# A nanobody against the antitoxin HicB, one side chain at a time

Let's begin with the surface our binder covers. On the bacterial antitoxin HicB, helical isoleucines form a greasy patch with an acidic residue at either end. Next to it are strands bearing a histidine, a loop of mixed hydrophobic and polar residues, and an acidic loop.

Here is the target: MENLDRYTYREEWSEEDGVYIARCLEFPSLSAHGTSPEAALAELRGIVAIIVADLSANGEAIPEPLGLRQYSGRLVLRLPKALHREAAIRAAEEGVSLNQYLLARLA

And here is the starting nanobody: QVQLVESGGGLVQPGGSLRLSCVASGFTSSSYDANWFRQAPGKEREFVAGVRSIRGKTYYADSVKGRFTVSRDDAKNTVYLQMNSLKPEDTGVYYCKRDFGRGTYSLWGQGTQVTVSS

Folding the sequences together gives this model.
């Protein structure tokens, strides 16, 4: 079963094209247009459905909806050695952990 | 299931005309770019003409410019290729192609034969 309604859709006005454009984050190359946000979304959902069916028929990987993924809040960063040293020194200068230092930069 | 079906091919004398149609079934969106390609025996498939979804801008290979006209009727889910002043070198199998995501995803028809000979 495809997760078509669980994908992450966005709509916006395109001044350049004079239409509404819909996009799907899980399929970054796809877009559709319409005279209203609702029409653009409907067109895009139709295209996503076709592409998912084609991928399935060919045994190709179908993107998992971003909203269904589990996020523990824990990750491993692989940093260049020089950046790691700089971050560690700056964290010490500020009196915080390396983790706290890095979080402040993401916020 | 989505299918693209070309029609309108056949045998025609030099200087004649044909109108090809490409109809999609199982698909109702107009948000695609449409292209026509052709392939002569022993040669690579080559671009002939195309039409974009937004603003309907058309593009043609130099070899067909002025003789062929591509168009689309989104209400009928159909793309056309009007071929005039046909030459023997226009002989080949003509394919329609619908592109999504700037060509990342494509649907192809099975092709229709065009033969231009005396």
């Amino acid at each position: 079963m495809e997760n078509l309604d669980r994908y992450t859709y966005r709509e916006e006005w395109s001044e350049e094209d004079g239409v509404y454009i819909a996009r799907c984050l899980e399929f970054p190359s796809l877009s559709a247009h319409g005279t209203s946000p609702e029409a653009a979304l409907a067109e895009l959902r139709g295209i996503v459905a076709i592409i998912v069916a084609d991928l399935s028929a060919n045994g190709e990987a179908i993107p998992e909806p971003l909203g269904l993924r589990q996020y523990s809040g824990r990750l491993v960063l692989r940093l260049p050695k020089a950046l790691h040293r700089e971050a560690a020194i700056r964290a010490a200068e500020e009196g915080v952990s390396l983790n706290q230092y890095l979080l402040a930069r993401l916020a | 299931q989505v299918q693209l079906v070309e029609s309108g091919g056949g045998l025609v004398q030099p200087g004649g005309s044909l109108r090809l149609s490409c109809v999609a079934s199982g698909f109702t969106s107009s948000s695609y770019d449409a292209n026509w390609f052709r392939q002569a025996p022993g040669k690579e498939r080559e671009f002939v003409a195309g039409v974009r979804s937004i603003r309907g801008k058309t593009y043609y290979a130099d070899s067909v410019k002025g003789r062929f006209t591509v168009s689309r009727d989104d209400a009928k889910n159909t793309v056309y290729l009007q071929m005039n002043s046909l030459k023997p070198e226009d002989t080949g199998v003509y394919y329609c192609k619908r592109d999504f995501g700037r060509g990342t995803y494509s649907l192809w028809g099975q092709g229709t034969q065009v033969t231009v000979s005396s």

Numbering runs sequentially along each chain, with no antibody scheme. Every structure and outcome here is computed, and none has been confirmed by experiment.

At the outset, the binder's CDR1 loop lies against target E43, I47 and I50, with binder S31 hydrogen bonding to both E43 and target H33. CDR2 reaches target E16, D17 and H33, while CDR3 covers target S29, L30, I47 and I51. Each round mutates the best design so far, which I call the working design.

## The helical patch and its hydrophobic neighbours

In round one, incorporating S29P is predicted to boost affinity. The original CDR1 serine hydrogen bonds to target E43 and touches I47. Proline gives up that bond and rests its ring against target E43, G46, I47 and I50. Glycine has no side chain, so G46 plausibly leaves a shallow hollow that suits a compact ring, and proline may also stiffen the loop. We carry S29P forward.

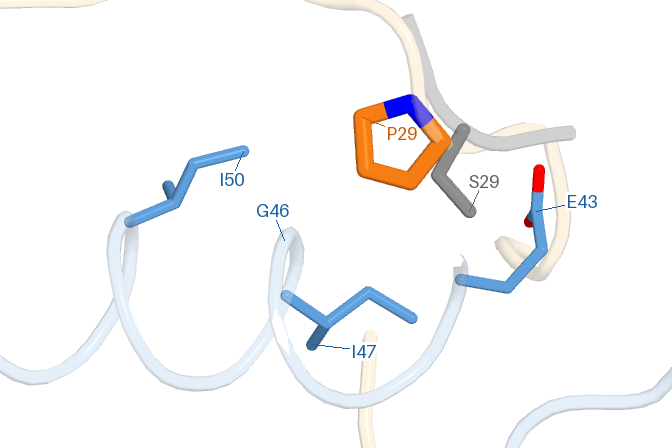
Binder S29P beside target E43, G46, I47 and I50, with the old side chain in gray, the new one in orange and the target's residues in blue. The close-ups each come from a single predicted structure, whose polar contacts are dashed; only those that persist from model to model count as bonds in the text.

Once round two's T28S/F100W/Y105N variant is modelled, the binder is expected to hold the target far more loosely. Beforehand, CDR1's T28 has no lasting contact, while in CDR3, F100 lies on target I47 and I51, and Y105 on target F27, L30 and I51. The variant cannot be placed reliably, so we have no new contacts to read. Disturbing both aromatic residues is a reasonable suspect, but we can't single out one mutation. We keep none of them.

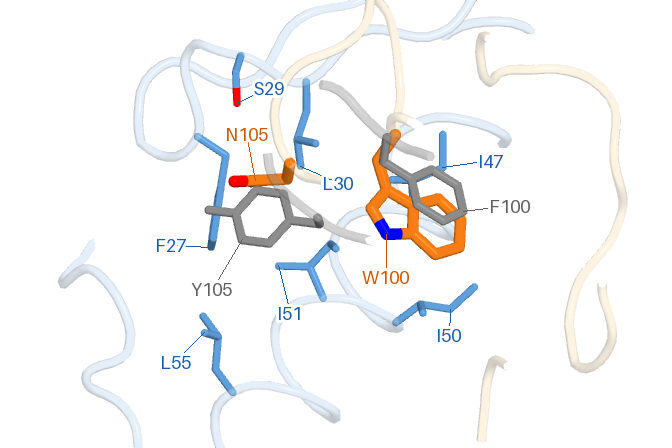
Binder F100W and Y105N, with target F27, L30, I47, I50 and I51 among the residues drawn.

After F27L/T28P/Y105F in round three, the binder is predicted to bind far more loosely. Binder position 27 only grazes target I50 with either side chain, and the new P28 finds target E43 and I47. The ring at binder position 105 leaves target F27 and L30 to sit on I50, I51 and D54. Meanwhile, binder P29 loses its hold on target G46, I47 and I50. Together, the mutations seem to shift the loops at the expense of useful packing, and we drop them.

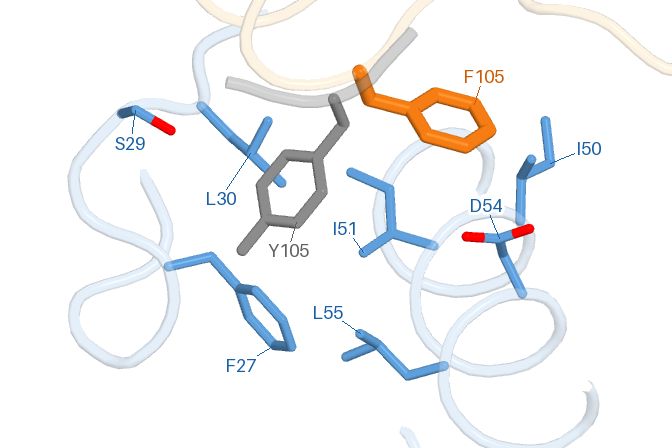
Binder Y105F, shown with target residues including F27, L30, I50, I51 and D54.

## The acidic rim, the histidine and the nearby loops

Round four is S30I: predicted binding holds steady versus the working design. This CDR1 serine hydrogen bonds to target E43 through both its backbone and its side chain. Isoleucine keeps only the backbone bond, which suggests that the hydroxyl is dispensable. With no gain, the serine stays.

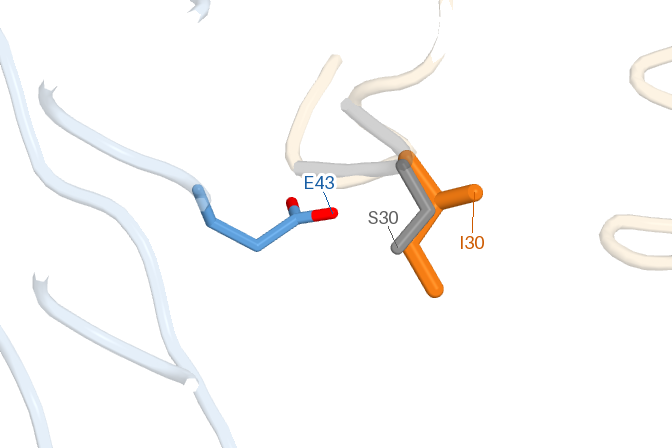
Binder S30I next to target E43.

Swapped into the working design in round five, R55E does not appreciably alter computed binding. The CDR2 arginine hydrogen bonds to the backbone of target E16, whereas glutamate makes no persistent contact. You might expect a charge reversal beside an acidic loop to hurt, but this side chain can presumably turn toward solvent. We stay with arginine.

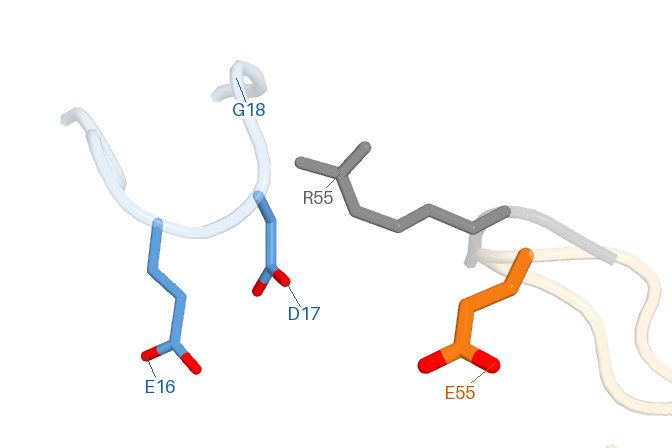
Binder R55E near target E16, D17 and G18.

Incorporating S30G, in round six, is predicted to reduce affinity. Glycine retains the backbone bond to target E43 and loses the side-chain bond, just as isoleucine does, so the contacts don't explain the difference. One possibility is that glycine makes CDR1 more flexible and thus costlier to order on binding. The mutation is left behind.

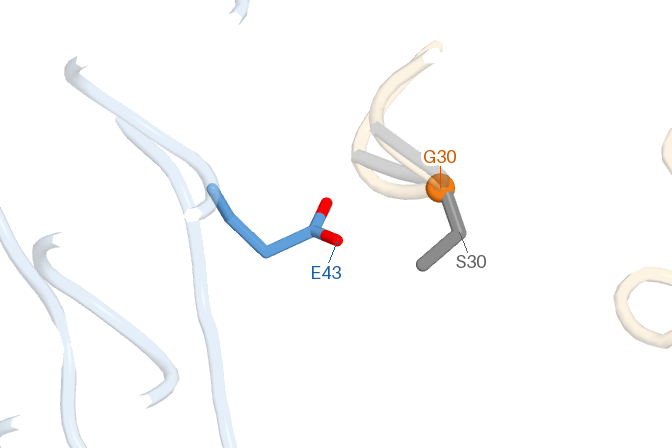
Binder S30G next to target E43.

Once I54P is in place for round seven, the modelled binder holds the target much as before. In CDR2, both isoleucine and proline lean on target D17 and H33. Either nonpolar side chain apparently supplies enough surface for that contact, and the working design is unchanged.

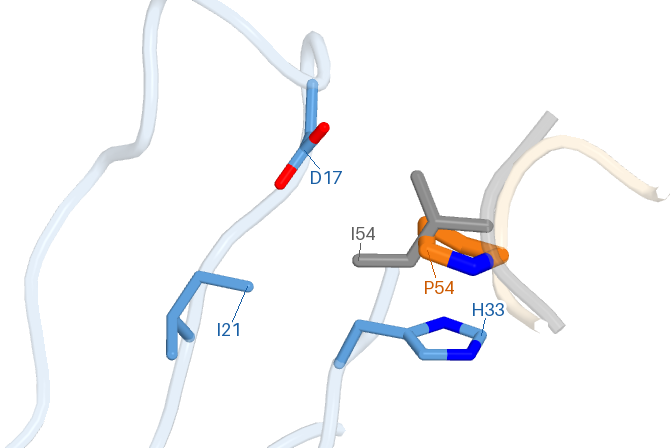
Binder I54P with target D17, I21 and H33.

After G101S in round eight, we expect the binder to bind more loosely. This CDR3 glycine merely brushes target S29 and L30, and serine presses more closely against both. So added contact does not guarantee a better prediction. The loop may need a backbone shape that favors glycine, or have little room for a side chain. We keep the glycine.

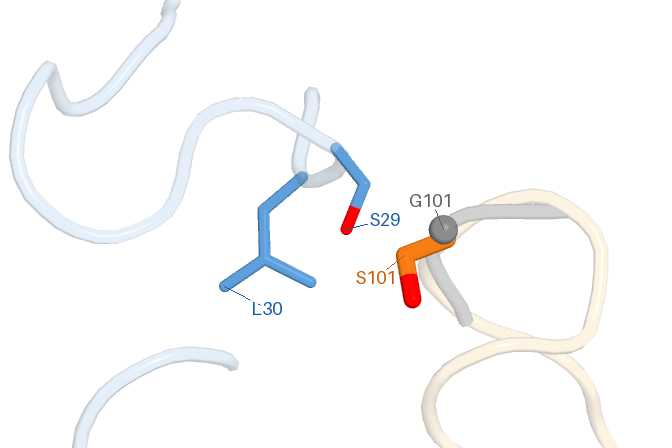
Binder G101S beside target S29 and L30.

Round nine is R55G: computed binding stays about level with the working design. Removing the binder's arginine side chain removes its hydrogen bond to the backbone of target E16, and glycine puts nothing steady in its place. Taken with R55E, this suggests that the bond contributes little. The glycine is not carried forward.

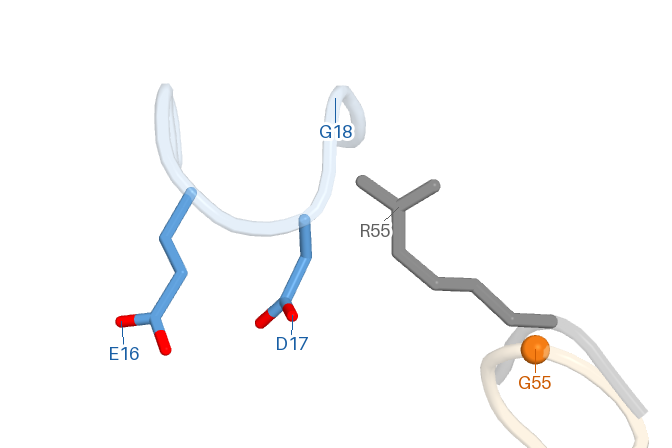
Binder R55G near target E16, D17 and G18.

Swapped in for round ten, S53A leaves predicted binding essentially unchanged. Serine and alanine at this CDR2 position both only skim target H33, so the serine hydroxyl seems to be doing little work. We continue with the same working design.

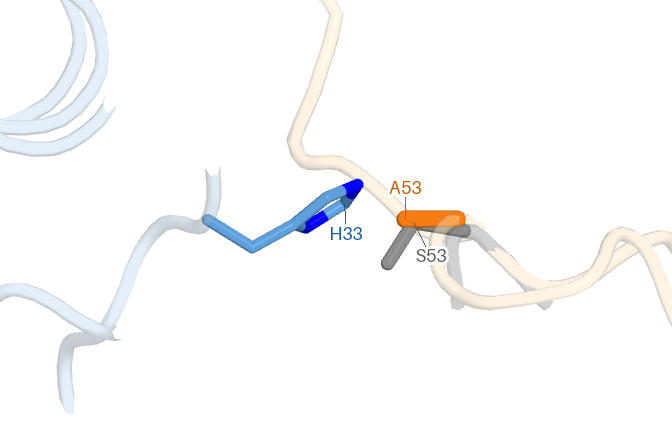
Binder S53A beside target H33.

## Around target G46, I47 and I50

In round eleven, incorporating P29L is predicted to reduce affinity sharply. The binder's proline nestles against target E43, G46, I47 and I50, but with leucine no trustworthy bound arrangement emerges. We can only infer that a longer, branched side chain fits this shallow spot poorly, or that the loop misses proline's rigidity. Proline stays.

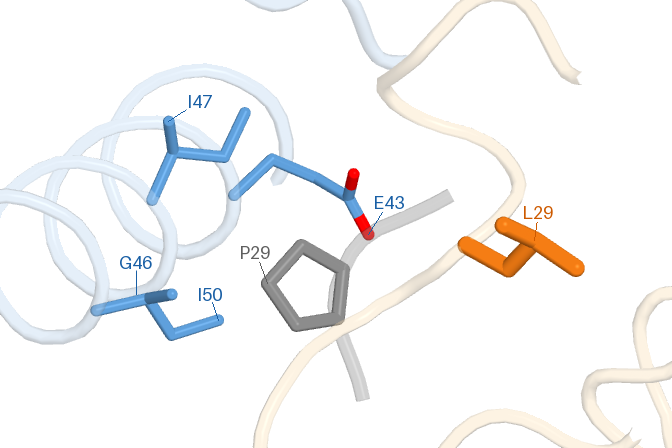
Binder P29L, laid onto the earlier design's pose, with target E43, G46, I47 and I50.

Once F27M is introduced in round twelve, the binder is predicted to bind more tightly. The CDR1 phenylalanine hardly reaches target I50, whereas methionine settles against it. A flexible, unbranched side chain can probably follow the contour of that isoleucine better than a rigid ring does. Binder S30 loses its side-chain bond to target E43 along the way, another sign that this bond is expendable. F27M joins the working design.

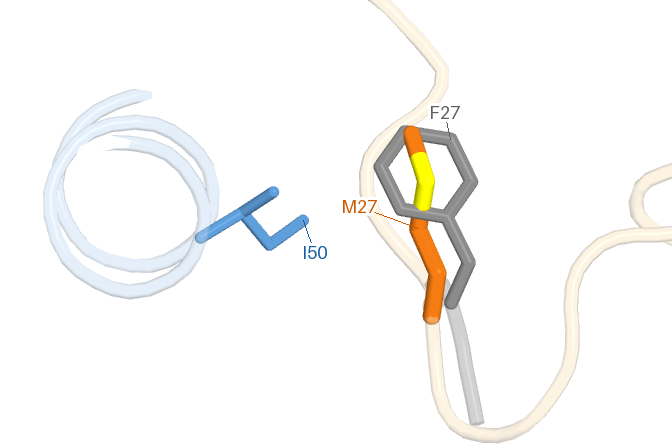
Binder F27M beside target I50.

Round thirteen returns to position 29, now with the methionine present. After P29L, the binder is expected to bind more loosely. Here proline covers target G46, I47 and I50, while leucine covers E43, G46 and I47. This time we have a structure to interpret, and the loss of I50 supports the idea that the compact ring suits this part of the helix. We again keep proline.

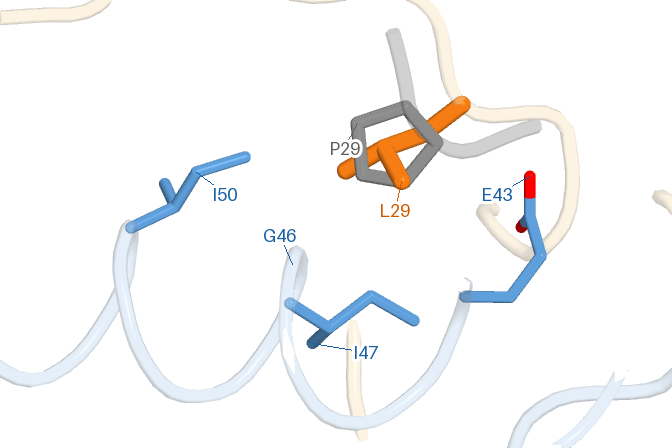
Binder P29L with target E43, G46, I47 and I50.

Round fourteen is F100W: modelled binding deteriorates versus the working design. The CDR3 phenylalanine rests on target I47 and I51, and tryptophan extends to I50 as well. CDR1 also rearranges: binder T28 meets target I50, binder P29 touches target E43, and binder S30 regains its side-chain bond to E43. But binder M27 comes off I50. The larger ring may be crowding out packing that is worth more than these additions, so phenylalanine remains.

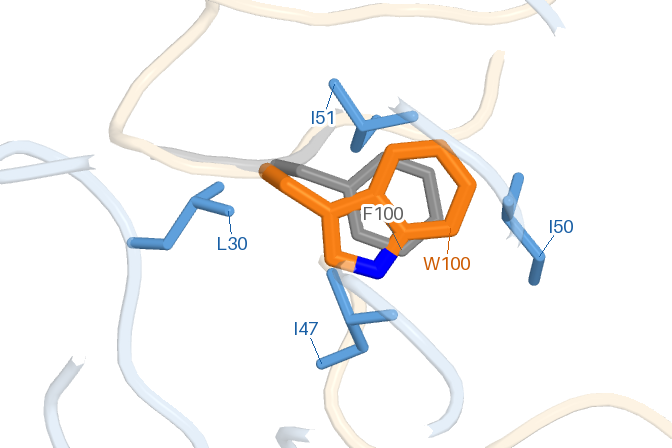
Binder F100W with target L30, I47, I50 and I51.

## The strands and the edges of the helical patch

Swapped into the working design in round fifteen, R55H/G101R/L107W impairs predicted binding. Binder position 55 moves its hydrogen bond from the backbone of target E16 to that of D17. In CDR3, W107 lies against target I50 and D54, which leucine only grazes. R101, replacing a glycine that skims target S29 and L30, touches and hydrogen bonds to target S31, but brings its positive charge close to target R23. Elsewhere, framework V2 loses target I50, and binder Y105 loses target F27. Charge repulsion and displaced packing are both plausible causes, though we can't separate the mutations. All are discarded.

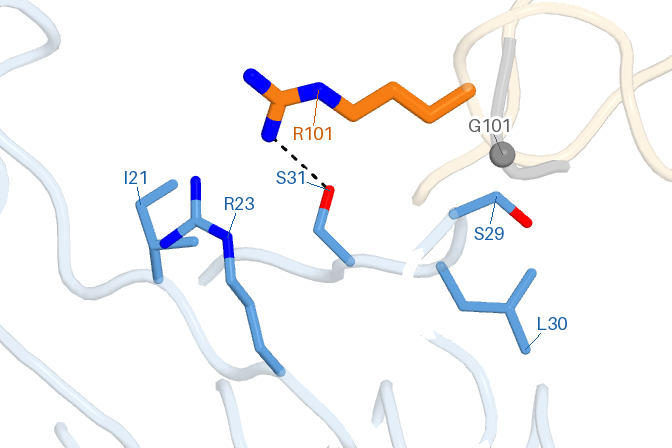
Binder G101R with target I21, R23, S29, L30 and S31.

Incorporating S30Y in round sixteen is expected to reduce affinity. Tyrosine keeps the backbone bond to target E43 and adds packing against it, but the neighbouring binder S31 loses both its backbone and side-chain bonds to that glutamate. A bulky ring seems to disturb the polar network around E43. Position 30 therefore appears to accept serine or isoleucine more readily than either extreme of size, and we keep serine.

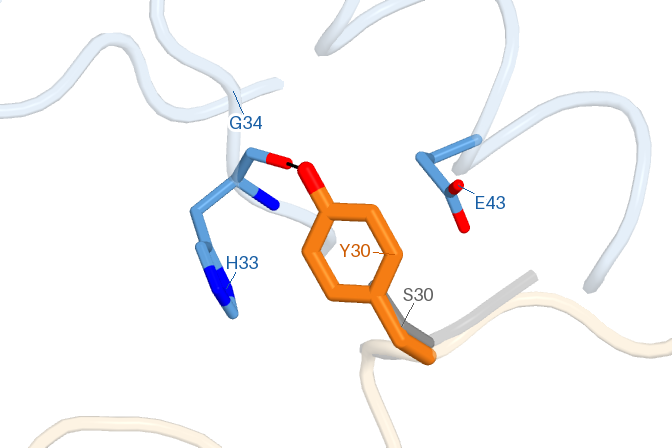
Binder S30Y with target H33, G34 and E43.

Once round seventeen's S53T/I54L/L107F variant is in place, the binder is predicted to grip the target more tightly. Binder T53 hydrogen bonds to target H33, which serine scarcely reaches. Binder L54 keeps isoleucine's contacts with target D17 and H33, adds V19, and bonds to H33 through its backbone. In CDR3, F107 turns a glancing contact into packing on target I50, I51 and D54. In exchange, binder S31 loses its bond to the H33 side chain, and binder F100 loses target I51. The gain could come from CDR2, CDR3 or both, and we carry the mutations forward together.

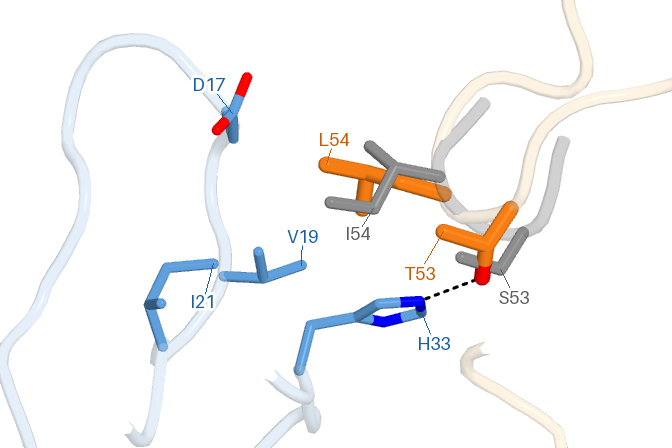
Binder I54L and S53T with target D17, V19, I21 and H33.

After T28S in round eighteen, the binder is expected to bind about as before. The CDR1 threonine lightly touches target E43 and I50, and serine lightly touches only E43. The missing methyl group seems to matter little. Binder L54 also loses its backbone bond to target H33, without evident cost. We retain threonine.

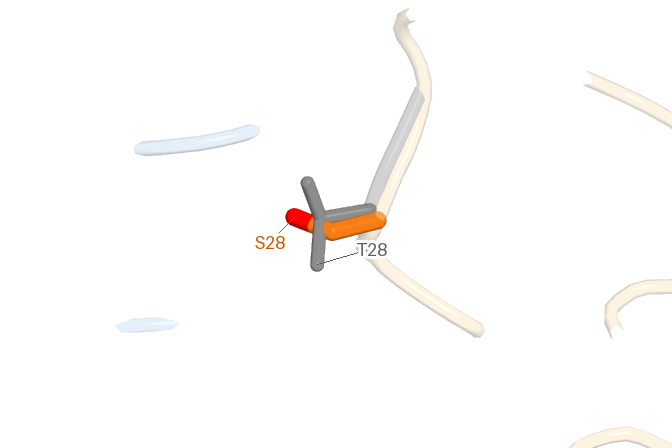
Binder T28S, with no target residue close enough to be drawn.

Round nineteen is L54M: predicted binding holds steady. The binder's methionine still lies on target D17 and H33, but gives up V19 and the backbone bond to H33. Binder T53 switches from hydrogen bonding with that histidine to resting against it, while binder S31 regains its bond to the histidine's side chain. These exchanges may roughly cancel, and leucine stays.

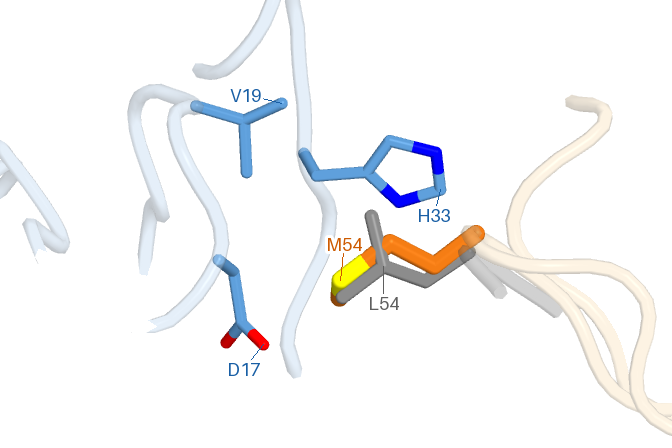
Binder L54M with target D17, V19 and H33.

## The whole interface

The best design overall carries F27M/S29P/S53T/I54L/L107F. It is predicted to bind far better than the starting nanobody, although confidence in its modelled interface is only moderate.

Here is its sequence: QVQLVESGGGLVQPGGSLRLSCVASGMTPSSYDANWFRQAPGKEREFVAGVRTLRGKTYYADSVKGRFTVSRDDAKNTVYLQMNSLKPEDTGVYYCKRDFGRGTYSFWGQGTQVTVSS

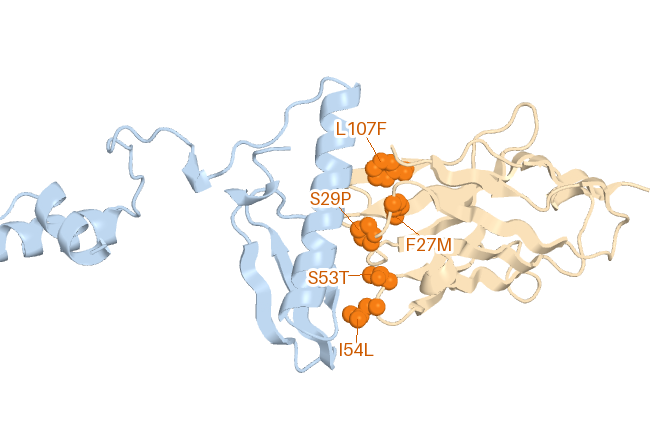
The whole final complex, with the target in pale blue, the binder in pale orange and the side chains that differ from the start as orange spheres.

So what does HicB want from a binder? The predictions favor closely fitted hydrophobic cover over target G46, I47, I50 and I51. The clearest evidence is for a compact proline at binder position 29 and a flexible methionine at 27, each supported by a single mutation. In CDR3, the favored design has phenylalanines at 100 and 107, and a tyrosine at 105 that spans target I51, F27 and L30, although neither 105 nor 107 is ever changed alone.

Beside that patch, the predictions favor keeping the hydrogen bonds to target E43 from the binder's S31 and the backbone of its S30. Around target H33, binder threonine 53 and a nonpolar residue at 54 serve well, with the caveat that their gain is shared with L107F. Binder positions 28 and 55 look forgiving of the single mutations tried there.

And the predictions steer us away from leucine at binder position 29, glycine or tyrosine at 30, tryptophan at 100, and replacing the glycine at 101. On this surface, whenever a larger side chain gains a contact, check what its neighbours lose.